# Fitting a nanobody to a strand of a Bacteroidota sorting domain

An exposed β-strand poses an awkward chemical problem. Its backbone amides and carbonyls need well-aligned partners once water is displaced, and its glycines offer no side chain to grip. The site here combined such a strand with hydrophobic patches and acidic flanks, on a secretion system C-terminal sorting domain-containing protein from Bacteroidota.

Target sequence: MSTAISVYPNPFDHFIQIELTCAENRDCIILLADLKDNRIIRMLGAGLEKGVNKIPLDDLQSLQLGEYQLDIKDPTGESIYETMLIKQ

Starting nanobody, 123 residues: QVQLQESGGGLVQPGGSLRLSCAASGFTLSDYVMYWVRQAPEKGLEWVSTIWLGSGRTYYKDSVKGRFTVSRDNAKNTLYLQMNSLKPEDAAQYYCAKLGYVSPYIVREGYSRGQGTQVTVSS

In silico complex, binder last:
Amino acid sequence: MSTAISVYPNPFDHFIQIELTCAENRDCIILLADLKDNRIIRMLGAGLEKGVNKIPLDDLQSLQLGEYQLDIKDPTGESIYETMLIKQ
Amino acid sequence: QVQLQESGGGLVQPGGSLRLSCAASGFTLSDYVMYWVRQAPEKGLEWVSTIWLGSGRTYYKDSVKGRFTVSRDNAKNTLYLQMNSLKPEDAAQYYCAKLGYVSPYIVREGYSRGQGTQVTVSS
Repeated sequence: MSTAISVYPNPFDHFIQIELTCAENRDCIILLADLKDNRIIRMLGAGLEKGVNKIPLDDLQSLQLGEYQLDIKDPTGESIYETMLIKQ
Repeated sequence: QVQLQESGGGLVQPGGSLRLSCAASGFTLSDYVMYWVRQAPEKGLEWVSTIWLGSGRTYYKDSVKGRFTVSRDNAKNTLYLQMNSLKPEDAAQYYCAKLGYVSPYIVREGYSRGQGTQVTVSS
């Protein structure tokens, strides 16, 4: 099982693009949280297809400046990918 | 407006059972991924169980597998968590949550969480 993941831009202002290249169809959970207090900003189930999937997280311009965690998990809760993103 | 109302919590002895309910309004349950999460005092939120949109495939945290069962009744637009063989470690405020959903062709926005229901396990 191999999924290549790219998340940009970082730092971000108004959106984050998540690009996932999957070897097969799969489901995942996408979580964006504020690292200061672990408040959930976005939490989505995602249905991904084999190939390249581009998932935008939009309307982020009002977030406070600071550090955010992006976590992508399989449906059993196991983390596939984690990264820290900075809001400017 | 999206609303989630948990109920069914209470005091139970170790080894006992409880069934939690989460009544949903303002959206159709089977269109979204639904979560059960819990929070014990001085701990963060902990994922417990997931039920997927559509066919309703289910997932569980390892420590509750075989003891907890998530389900939904689409006619009543209500999510359930059946909790058997309860342990002191299961004591927590339990919340249901609606996740957004995305695929290449559809976006359904909005995370929402209810106010929770308390489960207490006392020996």

All structures and binding effects described here were computed, not measured. Numbering is sequential along each chain and follows no antibody scheme.

In the starting model, binder G100 and V102 in CDR3 paired their backbone with that of target M43, G45 and G47, while CDR2 covered target D27, I29 and P75. Each candidate was made from the running best, initially this design.

## CDR2 and the strand-facing stretch of CDR3

The first substitution modeled was Y59R, and it appeared to impair binding. The CDR2 tyrosine had rested against target P75. Arginine kept that contact and reached target T76, but binder W52 lost its packing against target G45, which may have outweighed the gain.

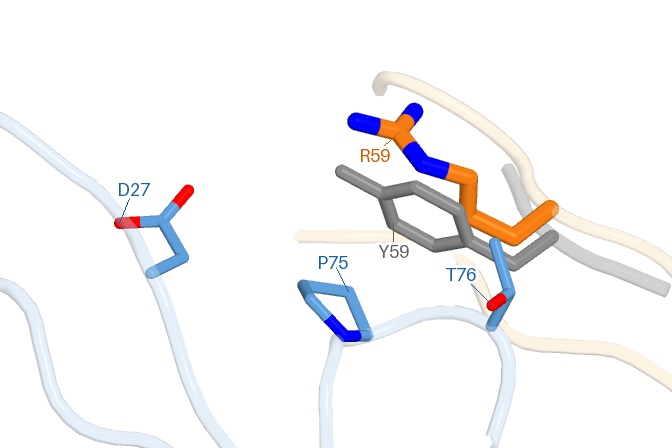
Binder Y59R near target D27, P75 and T76, with the old side chain gray, the new one orange and target residues blue. Each close-up shows one of several predicted models, with close polar atoms joined by dashes; the description keeps to bonds found in a majority of the models.

The predicted effect of Y101N was much weaker binding. The CDR3 tyrosine had lain across target G45, A46 and G47, hydrogen-bonding to the backbone of G47. With asparagine, the nanobody could not be placed reliably. A broad ring plausibly covered this flat stretch as a small amide could not.

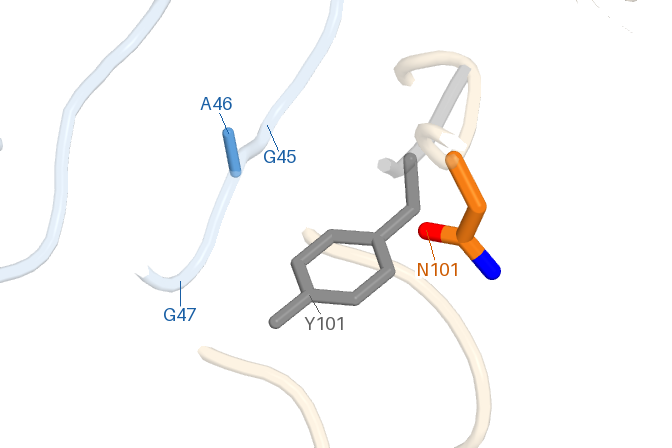
Binder Y101N beside target G45, A46 and G47.

As for S103Y, predicted binding suffered. Serine had sat against target G47, whereas tyrosine leaned on target E49, and binder Y101 also stopped packing against G47. Binder W47 picked up target P75, but that apparently did not repay the looser fit along the strand.

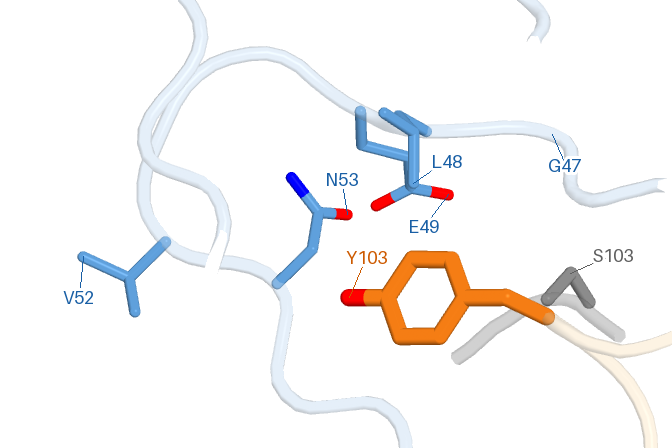
Binder S103Y with target G47, L48, E49, V52 and N53.

With W52Q, expected affinity fell far below that of the running best. The CDR2 indole had spanned target D27, I29, G45 and P75, and the glutamine variant gave no trustworthy arrangement of the complex. A narrow, polar side chain probably could not cover so wide a patch.

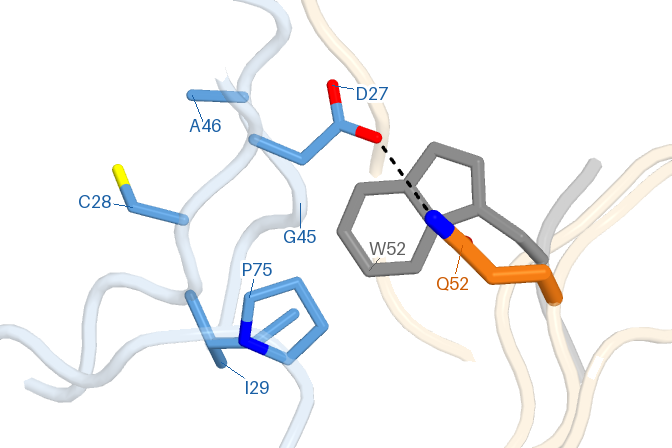
Binder W52Q among target D27, I29, G45 and P75.

Y105K, within CDR3, had an essentially neutral influence on modeled binding. Tyrosine only grazed target E49, and lysine did the same, forming no salt bridge despite its complementary charge. The starting design remained the running best.

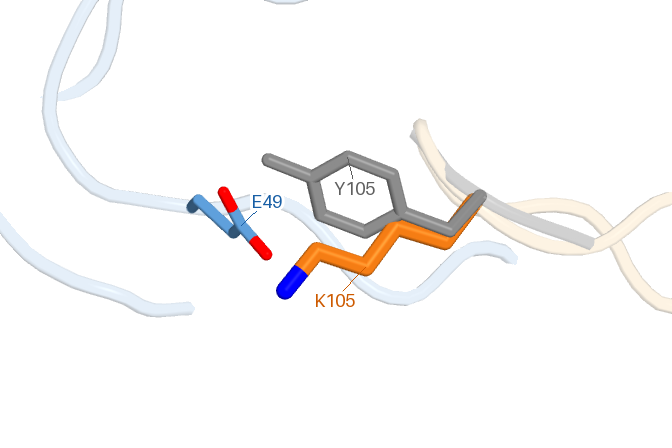
Binder Y105K near target E49.

When V102I was modeled, it appeared to leave binding about the same. Isoleucine preserved the packing against target L44, A46 and I55 and the backbone hydrogen bonds to target G45 and G47. Binder W52 gained a hydrogen bond to target D27. The extra carbon seemed tolerated without clear benefit, and valine stayed.

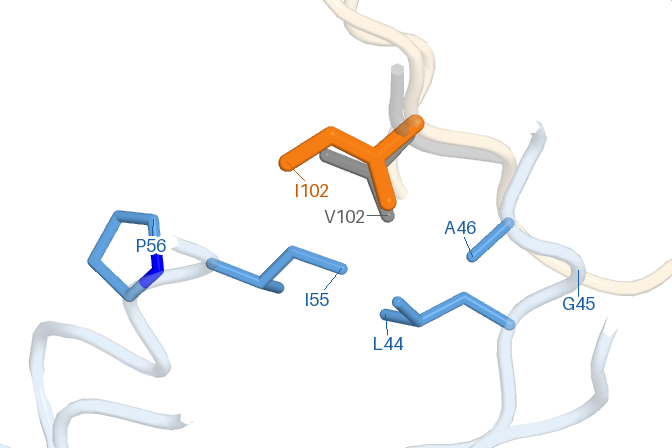
Binder V102I with target L44, G45, A46, I55 and P56.

The computed effect of P104R was stronger binding. Proline had simply packed against target E49; arginine kept that contact and added a salt bridge to the carboxylate. The hydrogen bond from binder W52 to target D27 appeared too, but it had brought no clear gain with V102I, so the charge pair was the better explanation. This candidate became the running best.

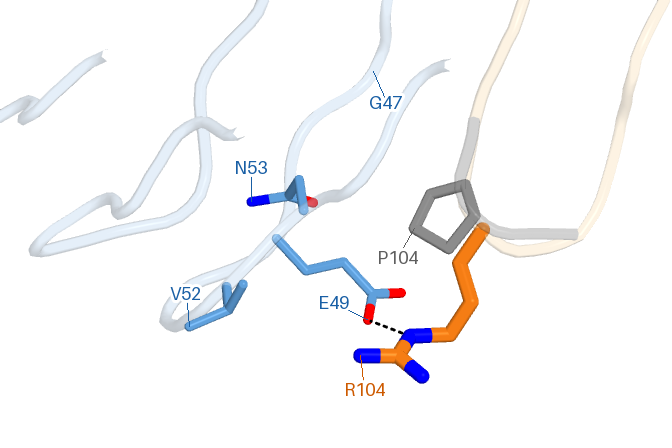
Binder P104R near target G47, E49, V52 and N53.

In the case of I106G, computed binding suffered badly. Neither residue made lasting contact with the target, yet the interface shifted. Binder L99 lost its packing on target L44, binder Y101 its packing on target G47, and binder V102 its backbone hydrogen bond to G47, although V102 gained contact with L44. Isoleucine may have supported a loop shape that flexible glycine could not hold.

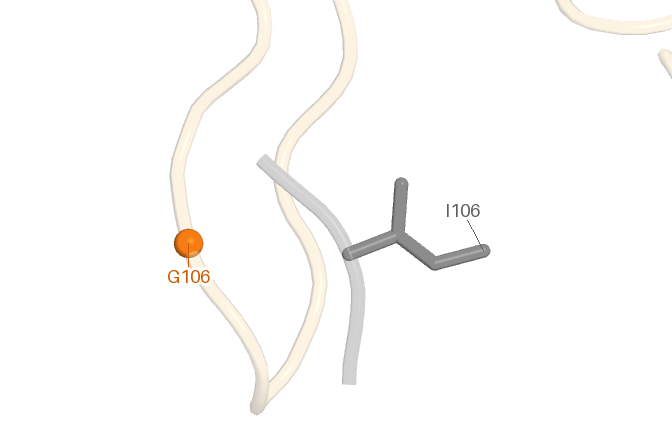
Binder I106G, with the old binder laid onto the new pose and no target residue close enough to draw.

Y101V left predicted affinity diminished versus the running best. Valine merely brushed target L44 and G45, giving up tyrosine's coverage of target G45 through G47 and its hydrogen bond. Binder W52 also lost its hydrogen bond to target D27. Hydrophobic character alone seemed insufficient without the reach of the ring.

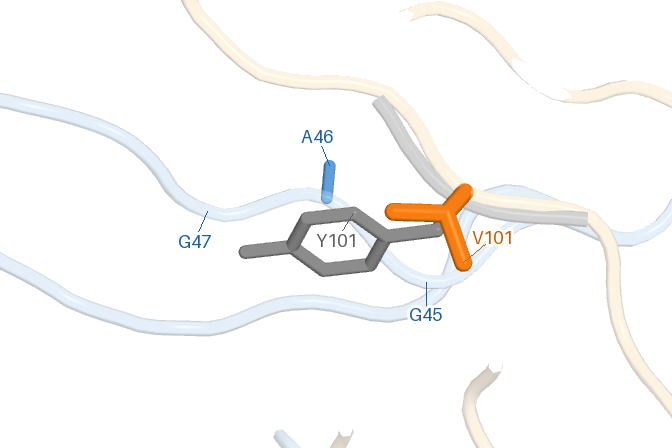
Binder Y101V alongside target G45, A46 and G47.

Y101F, at the same position, disfavored binding in the model. Phenylalanine still lay over target G45, A46 and G47, but the hydrogen bond to the G47 backbone was gone. Since the side chains differ only by a hydroxyl, this comparison suggested that the polar tip mattered in its own right. Tyrosine was retained.

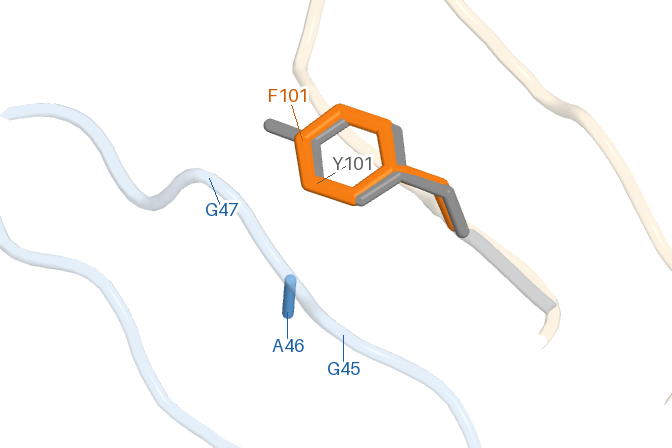
Binder Y101F with target G45, A46 and G47.

## CDR1 and the neighboring framework

Modeled next was Y35L, which appeared to enhance binding. The CDR1 tyrosine had pressed against target I29 and M43, while leucine scarcely reached M43. Elsewhere, binder framework residue W47 gained packing against target M43 and K73, and binder T50 formed a hydrogen bond to the backbone of target P75. Removing bulk may have let these neighbors settle closer. Y35L joined P104R in the running best.

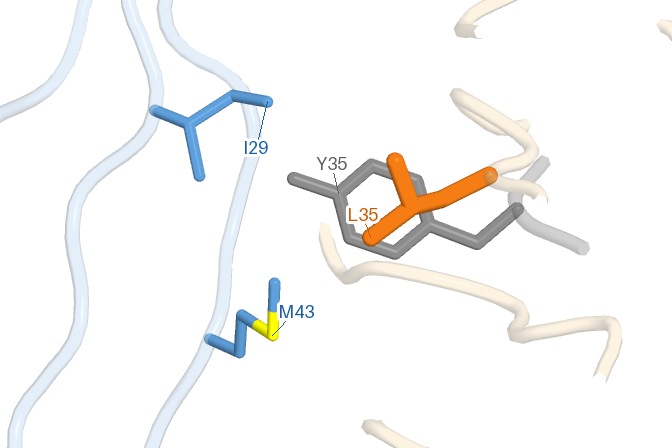
Binder Y35L near target I29 and M43.

## CDR3 along the target strands

The expected effect of Y101L was weaker binding. Like valine, leucine only skimmed target L44 and G45, losing the ring's packing and the hydrogen bond. Binder S103 came away from target G47, and at target D27 binder W52 lost its hydrogen bond while binder Y59 gained packing. A longer aliphatic group still seemed a poor match for a flat surface.

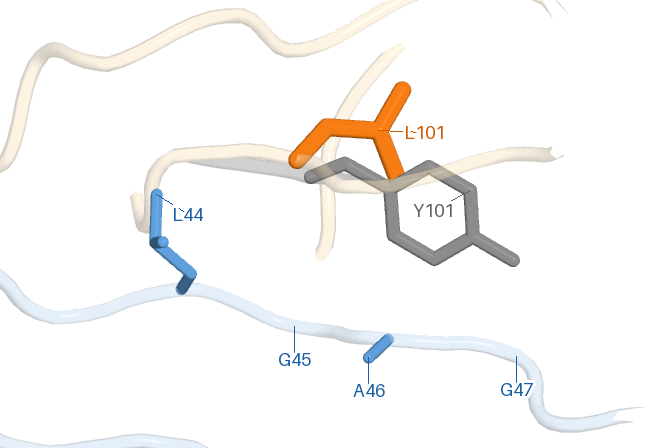
Binder Y101L beside target L44, G45, A46 and G47.

As for Y101N, now in the presence of Y35L and P104R, predicted binding again suffered, though less severely than before. Asparagine hardly met target L44 and G45. Target G47 lost its contacts with this position, its backbone hydrogen bond with binder V102 and its packing with binder S103. Binder W52 exchanged its hydrogen bond to target D27 for contact with target A46, and binder Y59 reached D27. Tyrosine thus appeared to help seat the adjoining loop.

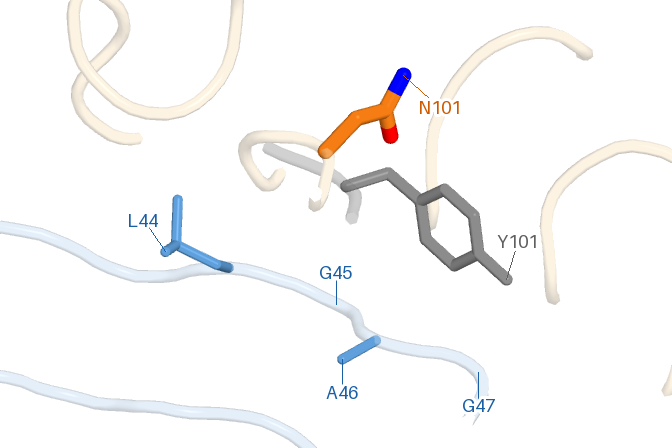
Binder Y101N with target L44, G45, A46 and G47.

With V107R, computed affinity improved over the running best. Valine had made no persistent contact with the target, whereas arginine hydrogen-bonded to the backbone of target P56. Its length probably brought a donor within reach of a carbonyl, with no acidic partner needed. V107R was carried forward with Y35L and P104R.

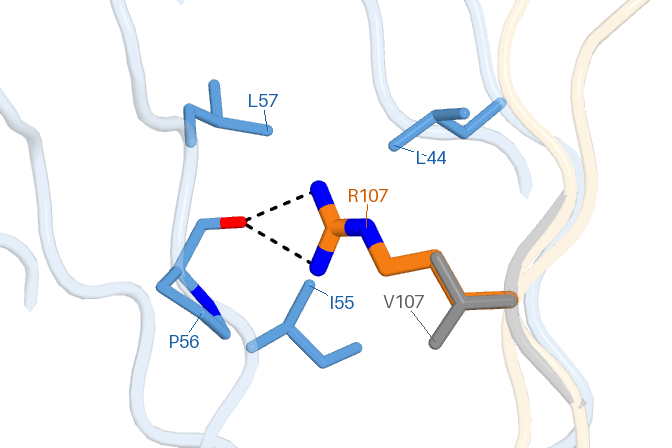
Binder V107R near target L44, I55, P56 and L57.

## The CDR2 patch and the contacts around target L44

W52R, within the CDR2 contact patch, strongly disfavored binding in the prediction. Tryptophan had covered target D27, I29, G45 and P75, and with arginine no dependable binding geometry emerged. The nearby aspartate might seem to invite a cation, but, as with glutamine, losing the aromatic face apparently mattered more.

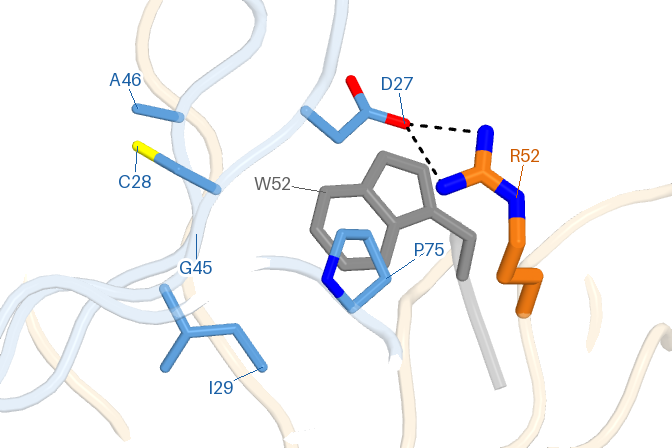
Binder W52R among target D27, I29, G45 and P75.

When V102K was modeled, it appeared to impair binding severely. Valine had nestled against target A46 and I55 while its backbone paired with target G45 and G47. The lysine variant could not be positioned with confidence. Burying a charge among nonpolar groups, right beside the backbone pairing, was the probable difficulty.

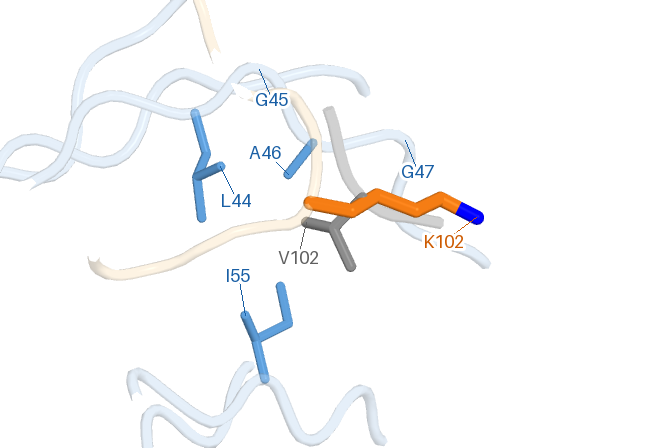
Binder V102K, laid onto the earlier design's pose, with target L44, G45, A46, G47 and I55.

W52F was predicted to make binding neither stronger nor weaker. Phenylalanine covered target D27, I29, G45 and P75 as tryptophan had. Binder W47 gained contact with P75, and binder Y59 shifted its packing from target T76 to D27. Set against glutamine and arginine, this suggested that an aromatic face was the requirement. The running best kept tryptophan.

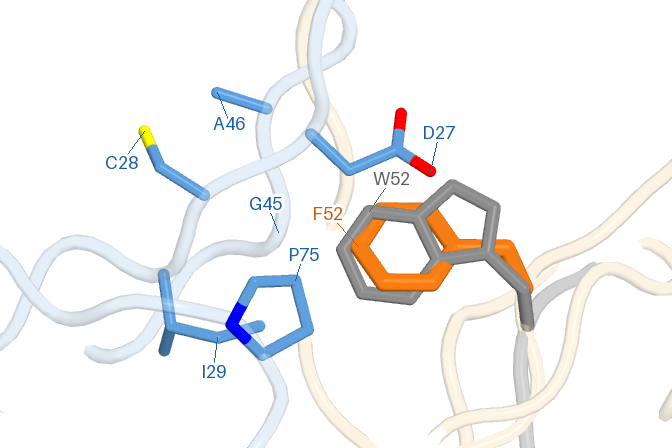
Binder W52F with target D27, I29, G45 and P75.

On the matter of E109D, predicted binding was essentially unaffected. The CDR3 glutamate had made only glancing contact with target R42 and L44, and the shorter aspartate just brushed L44. There seemed little to gain or lose by shortening this acid, and the substitution was not kept.

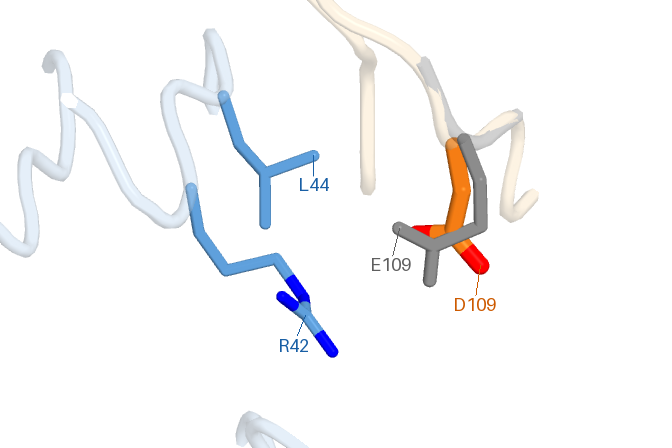
Binder E109D near target R42 and L44.

## The whole interface

The best design overall carried Y35L, P104R and V107R. It was predicted to bind far better than the starting nanobody, with a confidently modeled interface.

Final sequence: QVQLQESGGGLVQPGGSLRLSCAASGFTLSDYVMLWVRQAPEKGLEWVSTIWLGSGRTYYKDSVKGRFTVSRDNAKNTLYLQMNSLKPEDAAQYYCAKLGYVSRYIRREGYSRGQGTQVTVSS

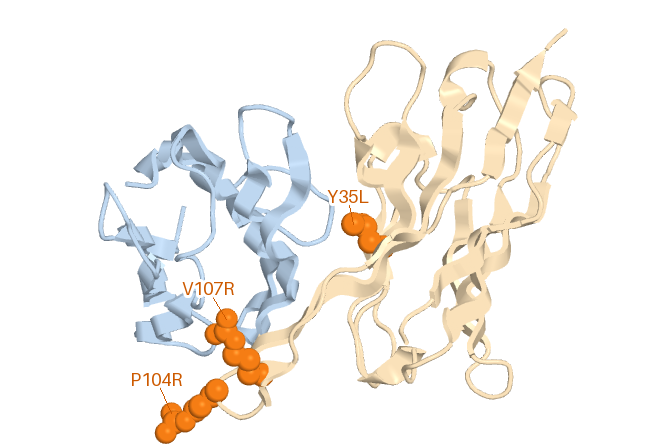
The whole final complex, with the target pale blue, the binder pale orange and side chains that differ from the start as orange spheres.

The predictions favored a binder that paired the backbone of positions 100 and 102 with target M43, G45 and G47 and flanked that pairing with flat rings. Binder position 101 did best with tyrosine, apparently for both ring and hydroxyl. Position 52 accepted tryptophan or phenylalanine over target I29 and P75, and position 102 accepted valine or isoleucine against target A46 and I55.

Around that core, the models favored arginine at binder 104, pairing with target E49, and at binder 107, reaching the backbone of target P56. They also preferred leucine to tyrosine at binder 35, where less direct contact came with closer engagement by its neighbors.

Added positive charge was no general remedy: it was neutral at binder 105, unfavorable at 59 and strongly unfavorable at 52 and 102. The predictions also argued against glutamine at binder 52, aliphatic or small polar residues at 101, a bulky tyrosine at 103, and glycine at 106, where isoleucine seemed to support the interface without steadily touching the target.